A minibinder against an Lrp/AsnC family regulator

The target is a bacterial transcriptional regulator of the Lrp/AsnC family, and the binder is a 74-residue miniprotein.

Target sequence: MDDLDRKIIFCLVGDGRMPYSRIAEESDVAVTTVHQRVKRLIDKGIITGTRVSVDWEKVGLPVTAVVSVETPTSEPMADIAEGLRSIPYVQNCYAVTGEFDLLMTVRARSSAHLGELLDEIRSHAPGRSRTLVVLATYFDARVPPF

Starting binder sequence: METLLSLERKDKRGREVKVVLQRNGDTLELTIRMEEGGIRSEVVISAKNDDPEGVRIVRELAAFFAEKAKREYQ

In silico complex, binder last:
Amino acid sequence: MDDLDRKIIFCLVGDGRMPYSRIAEESDVAVTTVHQRVKRLIDKGIITGTRVSVDWEKVGLPVTAVVSVETPTSEPMADIAEGLRSIPYVQNCYAVTGEFDLLMTVRARSSAHLGELLDEIRSHAPGRSRTLVVLATYFDARVPPF
Amino acid sequence: METLLSLERKDKRGREVKVVLQRNGDTLELTIRMEEGGIRSEVVISAKNDDPEGVRIVRELAAFFAEKAKREYQ
């Protein structure tokens, strides 16, 4: 991955609708070169898709929690995580080191909804769990240097 | 340590639930323990006492689980 590839990725992560002609101008290359590089980055699976950024509070999900759970040793952790995928308010799920086994972010409409979601999560992972309620999001999903 | 809510229910099918809200030092802690057929689960939700929004949410969850326990464990 060269400097042009990094520039393309950085531009498109910041603005997925940036015209390739503008990227080409800023990179001092032909537009066709940018097209070819983007196609290659997609084909290699480096660019995996495009998404919008959403203010979840403004669309009715103002309550955010970070939930850590123990998983039973009798089931593969991947199967438990796949069950948790069925809960659309669970936004991610990571296998982690430490005291707990899975870590997830949950978005809820209210505290009552969060309670229902915690109960639903417990049905998939009935061991211990810890919930941290997010008081404020100062920033997230920032693009690191690469 | 100060207990602010403690509720325990057992139903005829042998299911048990205990909902406890406690202030422990600078932390407000809600613990929900459930047991059925020898399987135990435990949910813990906490907030620092000086986090008014966190305290509010923990208290609301305590009310939610207490009401659920009263409704479902007769």

The site on the target comprises a helical face from S111 to R122, a loop at P126 and G127, and a strand from R128 to V133, with V63 and L135 nearby. All structures and binding outcomes here are computed, and none is measured. Each mutant is made from the best design so far, called the baseline, and compared with it. The first baseline is the starting binder, which has no reliably predicted position on the target.

The predicted affinity of the V44S, F65Y mutant, set against the baseline, comes out about even. It does acquire a defined pose. S44, in the binder's fourth strand, pairs its backbone with target S129 and T131 and also hydrogen-bonds to R130, while Y65 in the binder's helix bonds to target D119. These contacts bring no clear gain, and neither substitution is kept.

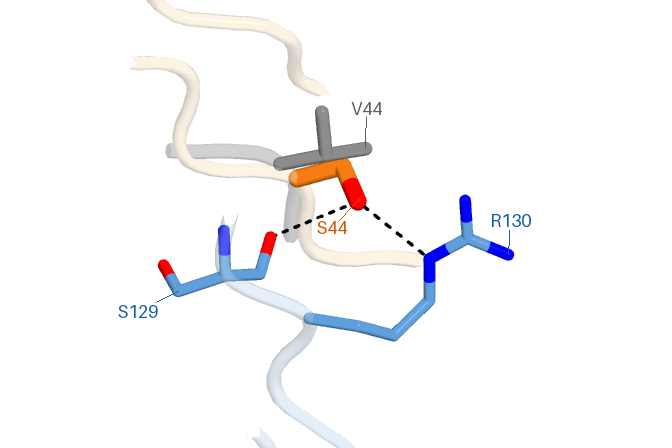
V44S beside target S129 and R130, with the old side chain in gray, the new one in orange and target residues in blue. These views use one predicted model apiece and draw its polar contacts as dashes; the discussion ignores those that don't recur across predictions.

Should the binder carry E60Q and F65S, its affinity is predicted to fall. These substitutions remove a charge and an aromatic ring from its helix. Neither mutant nor baseline has a dependable pose, so contacts cannot explain the decline.

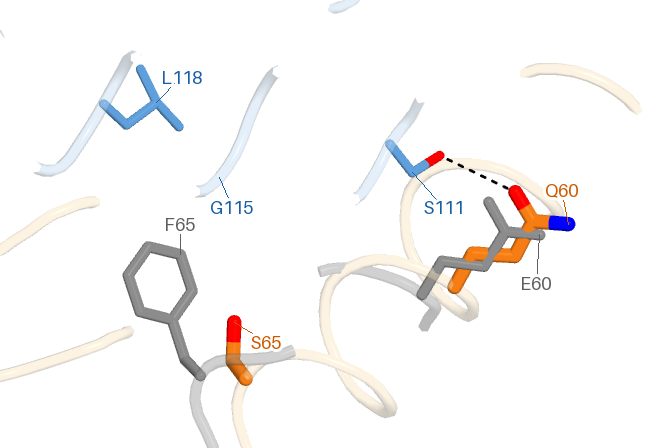
E60Q and F65S with target S111, G115 and L118.

Following E60D, the target is expected to be bound about as well as by the baseline. Shortening this helix side chain while keeping its charge leaves the binder's placement uncertain.

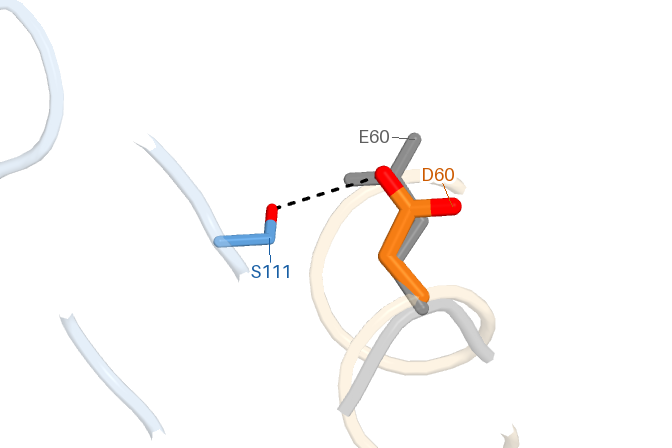
E60D with target S111.

The modelled affinity of the M34Q, V44A, I45T mutant comes out roughly level with the baseline. Q34, in the binder's third strand, rests against target R122 and hydrogen-bonds to it. In the fourth strand, A44 pairs with the backbone of target S129 and T131, and T45 touches target T131 and bonds to its backbone. Strand pairing thus needs no hydroxyl at position 44, but again brings no clear advantage, and the mutant is set aside.

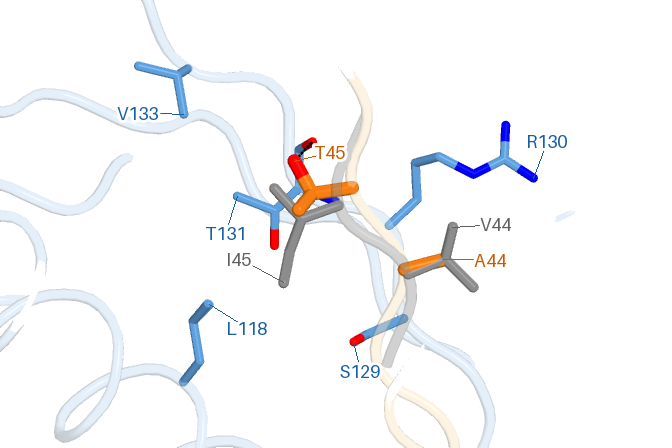
V44A and I45T with target L118, S129, R130, T131 and V133.

Should the binder carry R40K, E42H and E53M, its predicted affinity holds about steady. Exchanging one basic residue for another in the fourth strand, and removing an acid from both that strand and the helix, yields no trustworthy pose.

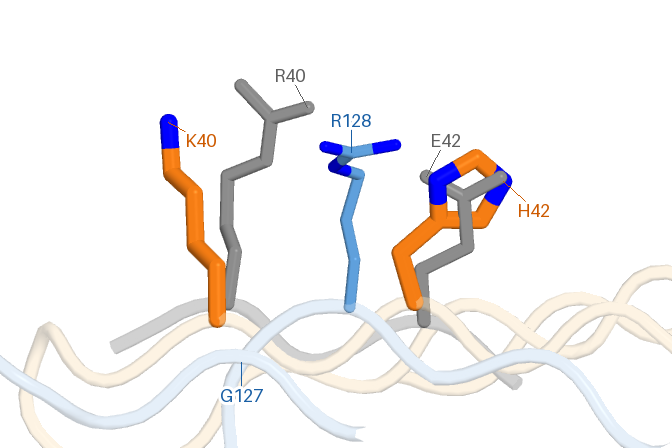
E42H and R40K with target G127 and R128.

Following D51N, the target is predicted to be held about as well as before. Neutralizing this binder loop residue leaves the complex undefined, and the starting sequence remains the baseline.

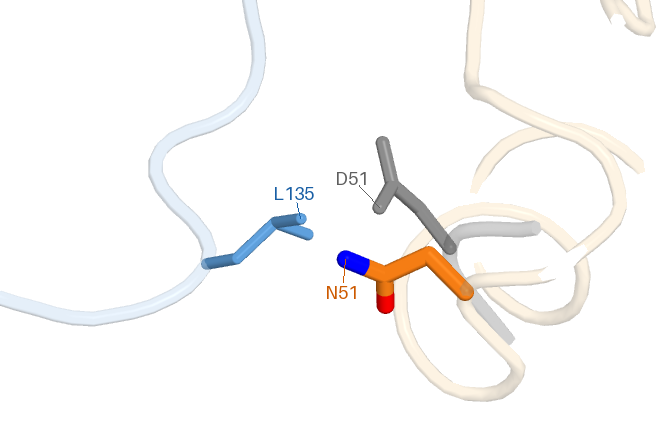
D51N with target L135.

The computed affinity of the V44T, I57Y mutant comes out ahead of the baseline. Binder T44 pairs with the backbone of target S129 and T131, and Y57, in the helix, lies against target V63, V133 and L135. A broad aromatic ring suits such an aliphatic patch. Since serine and alanine at 44 give the same pairing without a gain, the tyrosine may be the larger contributor, although it is not tested alone. Both substitutions are carried forward.

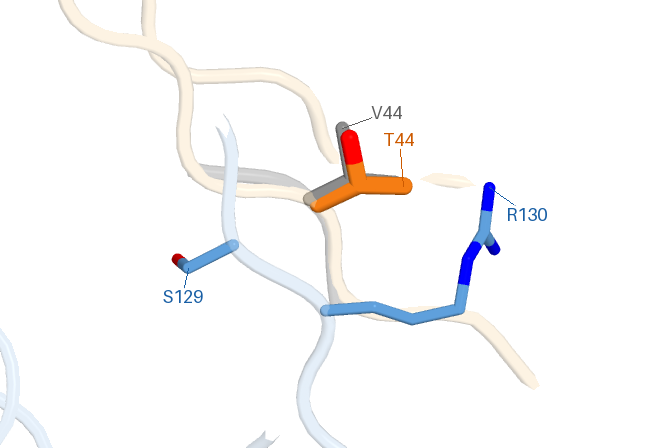
V44T with target S129 and R130.

With T3V, the binder's affinity is expected to stay about the same. Neither side chain at this first-strand position makes lasting contact with the target. Packing between binder K68 and target D119 is lost at no evident cost, and the baseline stands.

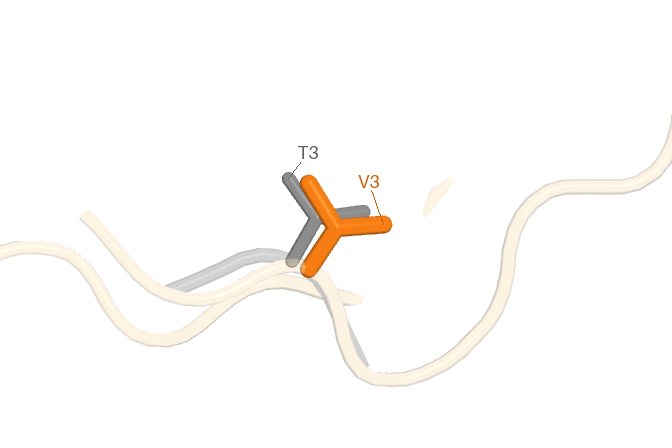
T3V, with no target residue near enough to draw.

Following S41E, the target is predicted to be bound less well than by the baseline. Like serine, the glutamate at this fourth-strand position lies against target R122, P126 and G127, and it adds a salt bridge to R122. However, binder I39 loses contact with target P126, and binder K68 comes close to the likewise positive target R122. These costs appear to outweigh the new ion pair.

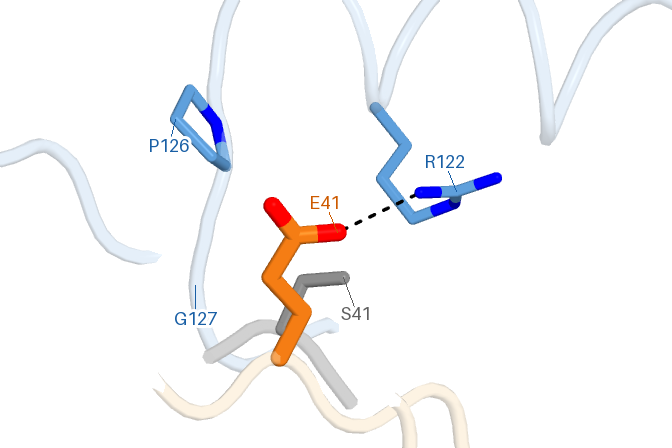
S41E with target R122, P126 and G127.

The predicted affinity of the E42M, V43Y, Y57P mutant comes out behind the baseline. Binder M42 retains the glutamate's backbone pairing and its contact with target R128. Binder Y43 reaches target L118, D119 and R122, where valine only grazes R122 and S129. Proline at 57, though, keeps only target V133 of the hydrophobic patch, and binder S41 and K68 also lose packing. Proline tends to disrupt helices and is a plausible cause, but its effect is not isolated.

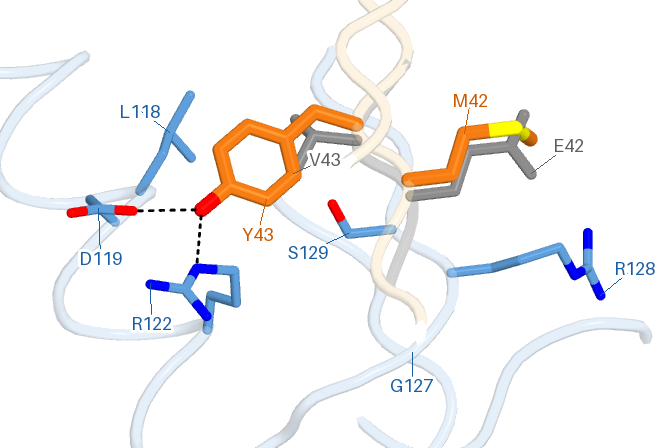
E42M and V43Y with target L118, D119, R122 and G127 to S129.

Should the binder carry V43N, its affinity is predicted to rise. In place of valine's glancing contact, the asparagine hydrogen-bonds to target S129 and T131, and neighboring binder E42 gains a bond from its backbone to target S129. An amide can both donate and accept hydrogen bonds, which probably suits these hydroxyl-bearing residues better than a hydrocarbon does. V43N joins the baseline.

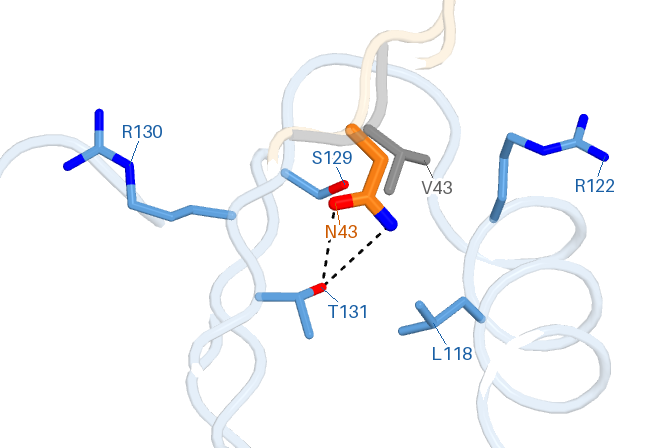
V43N with target L118, R122, S129, R130 and T131.

Following T44I and K68L, the target is expected to be bound far worse than by the baseline. The binder no longer has a reliable pose. Leucine cannot replace the salt bridge from K68, in the helix, to target D119, and isoleucine puts a larger nonpolar group where T44 pairs with the target strand. Either change, or both, could be responsible.

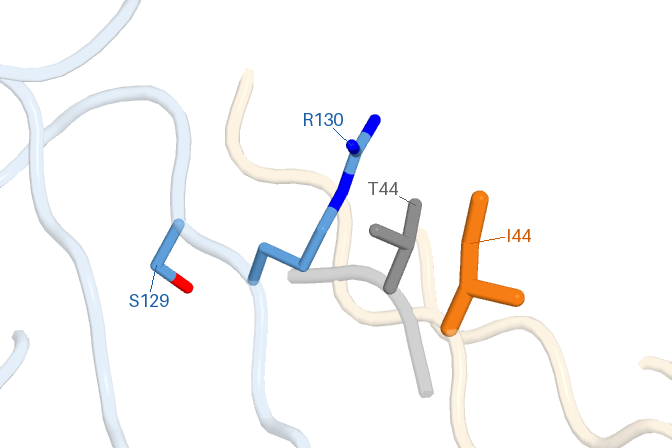
T44I with target S129 and R130.

The modelled affinity of the N43D, F65I mutant comes out far behind the baseline, and its placement is also uncertain. Aspartate introduces a charge and removes the side-chain donor where binder N43 bonds to target S129 and T131. Isoleucine removes the ring that binder F65 lays against target G115 and L118. The two effects cannot be separated.

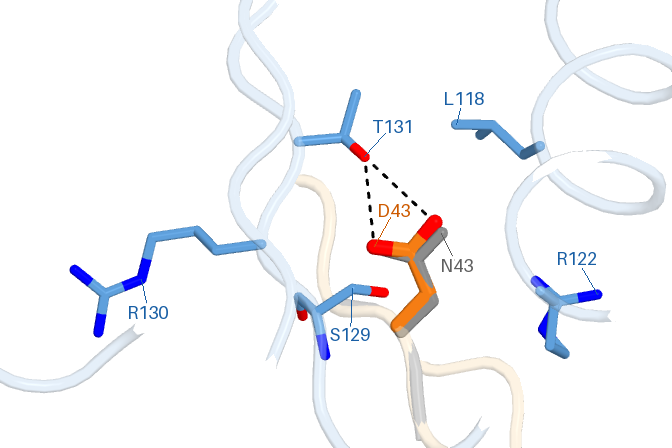
N43D with target L118, R122, S129, R130 and T131.

Should the binder carry D51E, its computed affinity rises. Aspartate in this loop scarcely reaches target L135, whereas glutamate settles against it. The charge is unchanged, so the benefit probably comes from the reach and nonpolar surface of the extra methylene. D51E is carried forward.

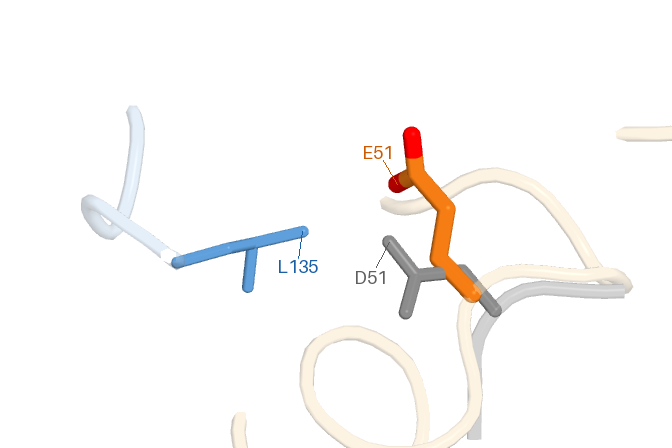
D51E with target L135.

Following M34Q, the target is predicted to be bound about as well as by the baseline. Glutamine preserves methionine's packing against target R122 and adds a hydrogen bond to it, while binder S41 gains a bond to the backbone of target G127. Such bonds may only repay the cost of displacing water. The baseline is unchanged.

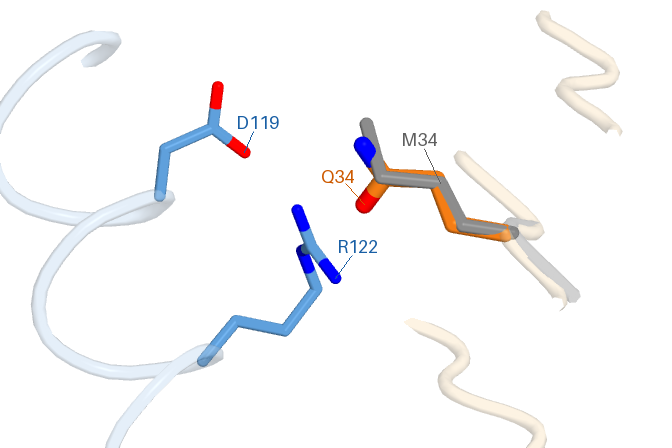
M34Q with target D119 and R122.

The expected affinity of the T44S mutant comes out about even with the baseline. Serine keeps the pairing with target S129 and T131 and adds a hydrogen bond to the S129 backbone. The threonine methyl therefore seems dispensable, but with no clear gain, the binder retains T44.

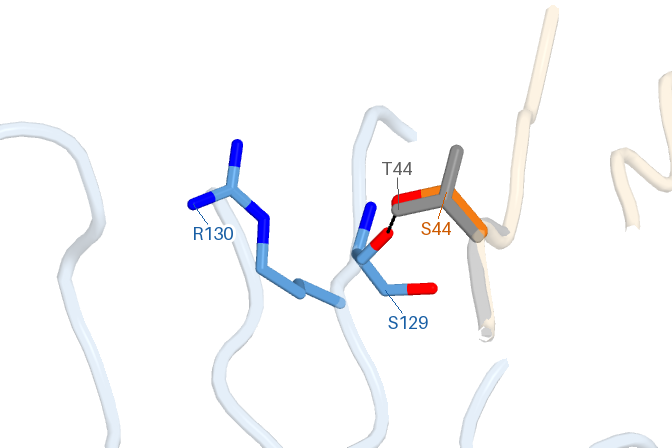
T44S with target S129 and R130.

With I39F and Y57E, the binder's affinity is predicted to fall steeply. Phenylalanine in the fourth strand touches target P126, as isoleucine does. Glutamate at 57 hydrogen-bonds to target S111 and still meets V133, but gives up V63 and L135, and binder E42 loses a bond to target S129. Trading a ring for a charge at the hydrophobic patch is the likelier cause, though a contribution from I39F cannot be excluded.

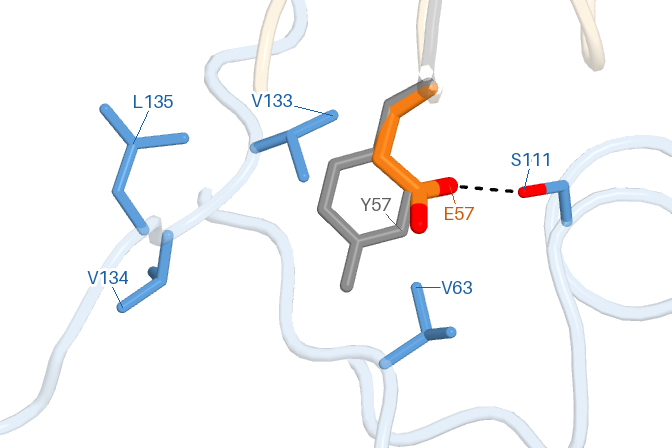
Y57E with target V63, S111, V133, V134 and L135.

Following M34Q, G37D and R40P, the target is predicted to be bound better than by the baseline. Binder Q34 again bonds to target R122 and binder S41 to target G127, while binder N43 now nestles against target S129. D37, in a binder loop, has no persistent partner on the target. Proline at 40 gives up arginine's backbone bond to target G127 and only brushes P126 and G127. Because M34Q alone changes little, the gain presumably needs at least one of the other substitutions. Proline might stiffen the strand in a useful shape, but the contacts do not settle this. All three are kept.

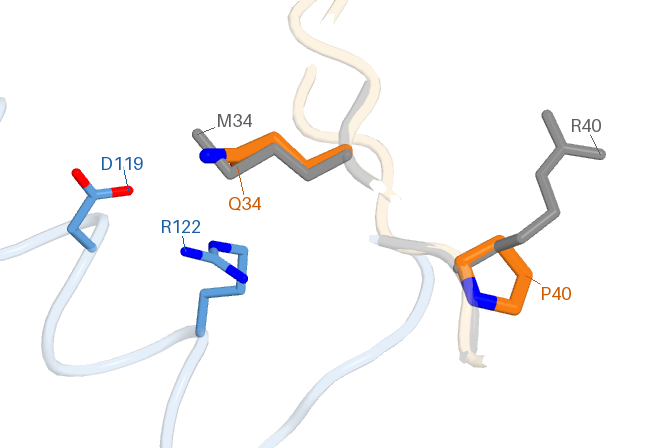
M34Q and R40P with target D119 and R122.

The computed affinity of the L7I mutant comes out roughly level with the baseline. This first-strand position has no stable contact with the target in either form. Binder S41 gains packing against target G127 without clear benefit, and the substitution is not kept.

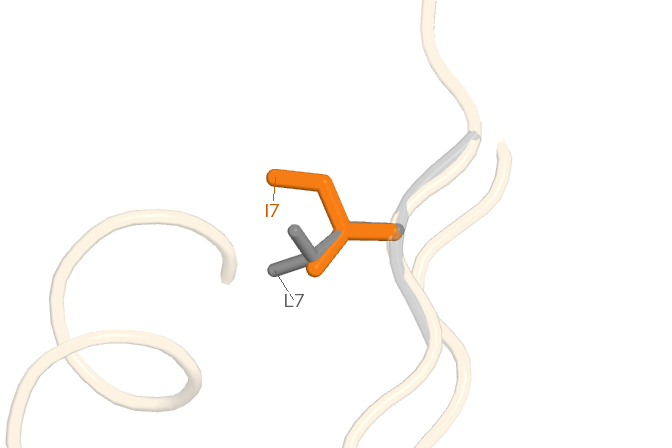
L7I, with no target residue near enough to draw.

The best design overall carries M34Q, G37D, R40P, V43N, V44T, D51E and I57Y. It is predicted to bind far better than the starting binder, through a confidently modelled interface.

Final binder sequence: METLLSLERKDKRGREVKVVLQRNGDTLELTIRQEEDGIPSENTISAKNDEPEGVRYVRELAAFFAEKAKREYQ

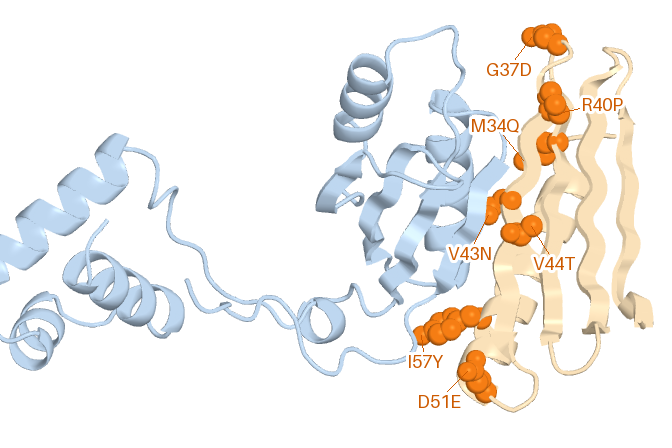
The final complex, with the target in pale blue, the binder in pale orange and side chains that differ from the start as orange spheres.

The predictions favor a binder that pairs a strand with target G127, S129 and T131 through the backbone of positions 42 and 44. Between them, position 43 does best with the neutral amide of asparagine, while threonine and serine serve about equally at 44. Nearby, a small serine at 41 fits beside target R122 and G127, isoleucine at 39 covers target P126, and either glutamine or methionine at 34 lies against R122.

They also favor covering the target's V63, V133 and L135 patch with tyrosine at 57, supported at L135 by glutamates at 51 and 53. Along the target helix, the preferred design places the nonpolar L61, F64 and F65 between two polar anchors, binder E60 at target S111 and binder K68 at target D119.

Glutamate at 41 is disfavored despite its salt bridge. Proline or glutamate at 57, aspartate at 43, isoleucine at 44, and loss of the ring at 65 or the charge at 68 all occur in mutants predicted to bind worse, but only alongside other substitutions, so each is a suspected liability. At this site, an added hydrogen bond or ion pair often brings no predicted gain, and is a poor trade for existing packing.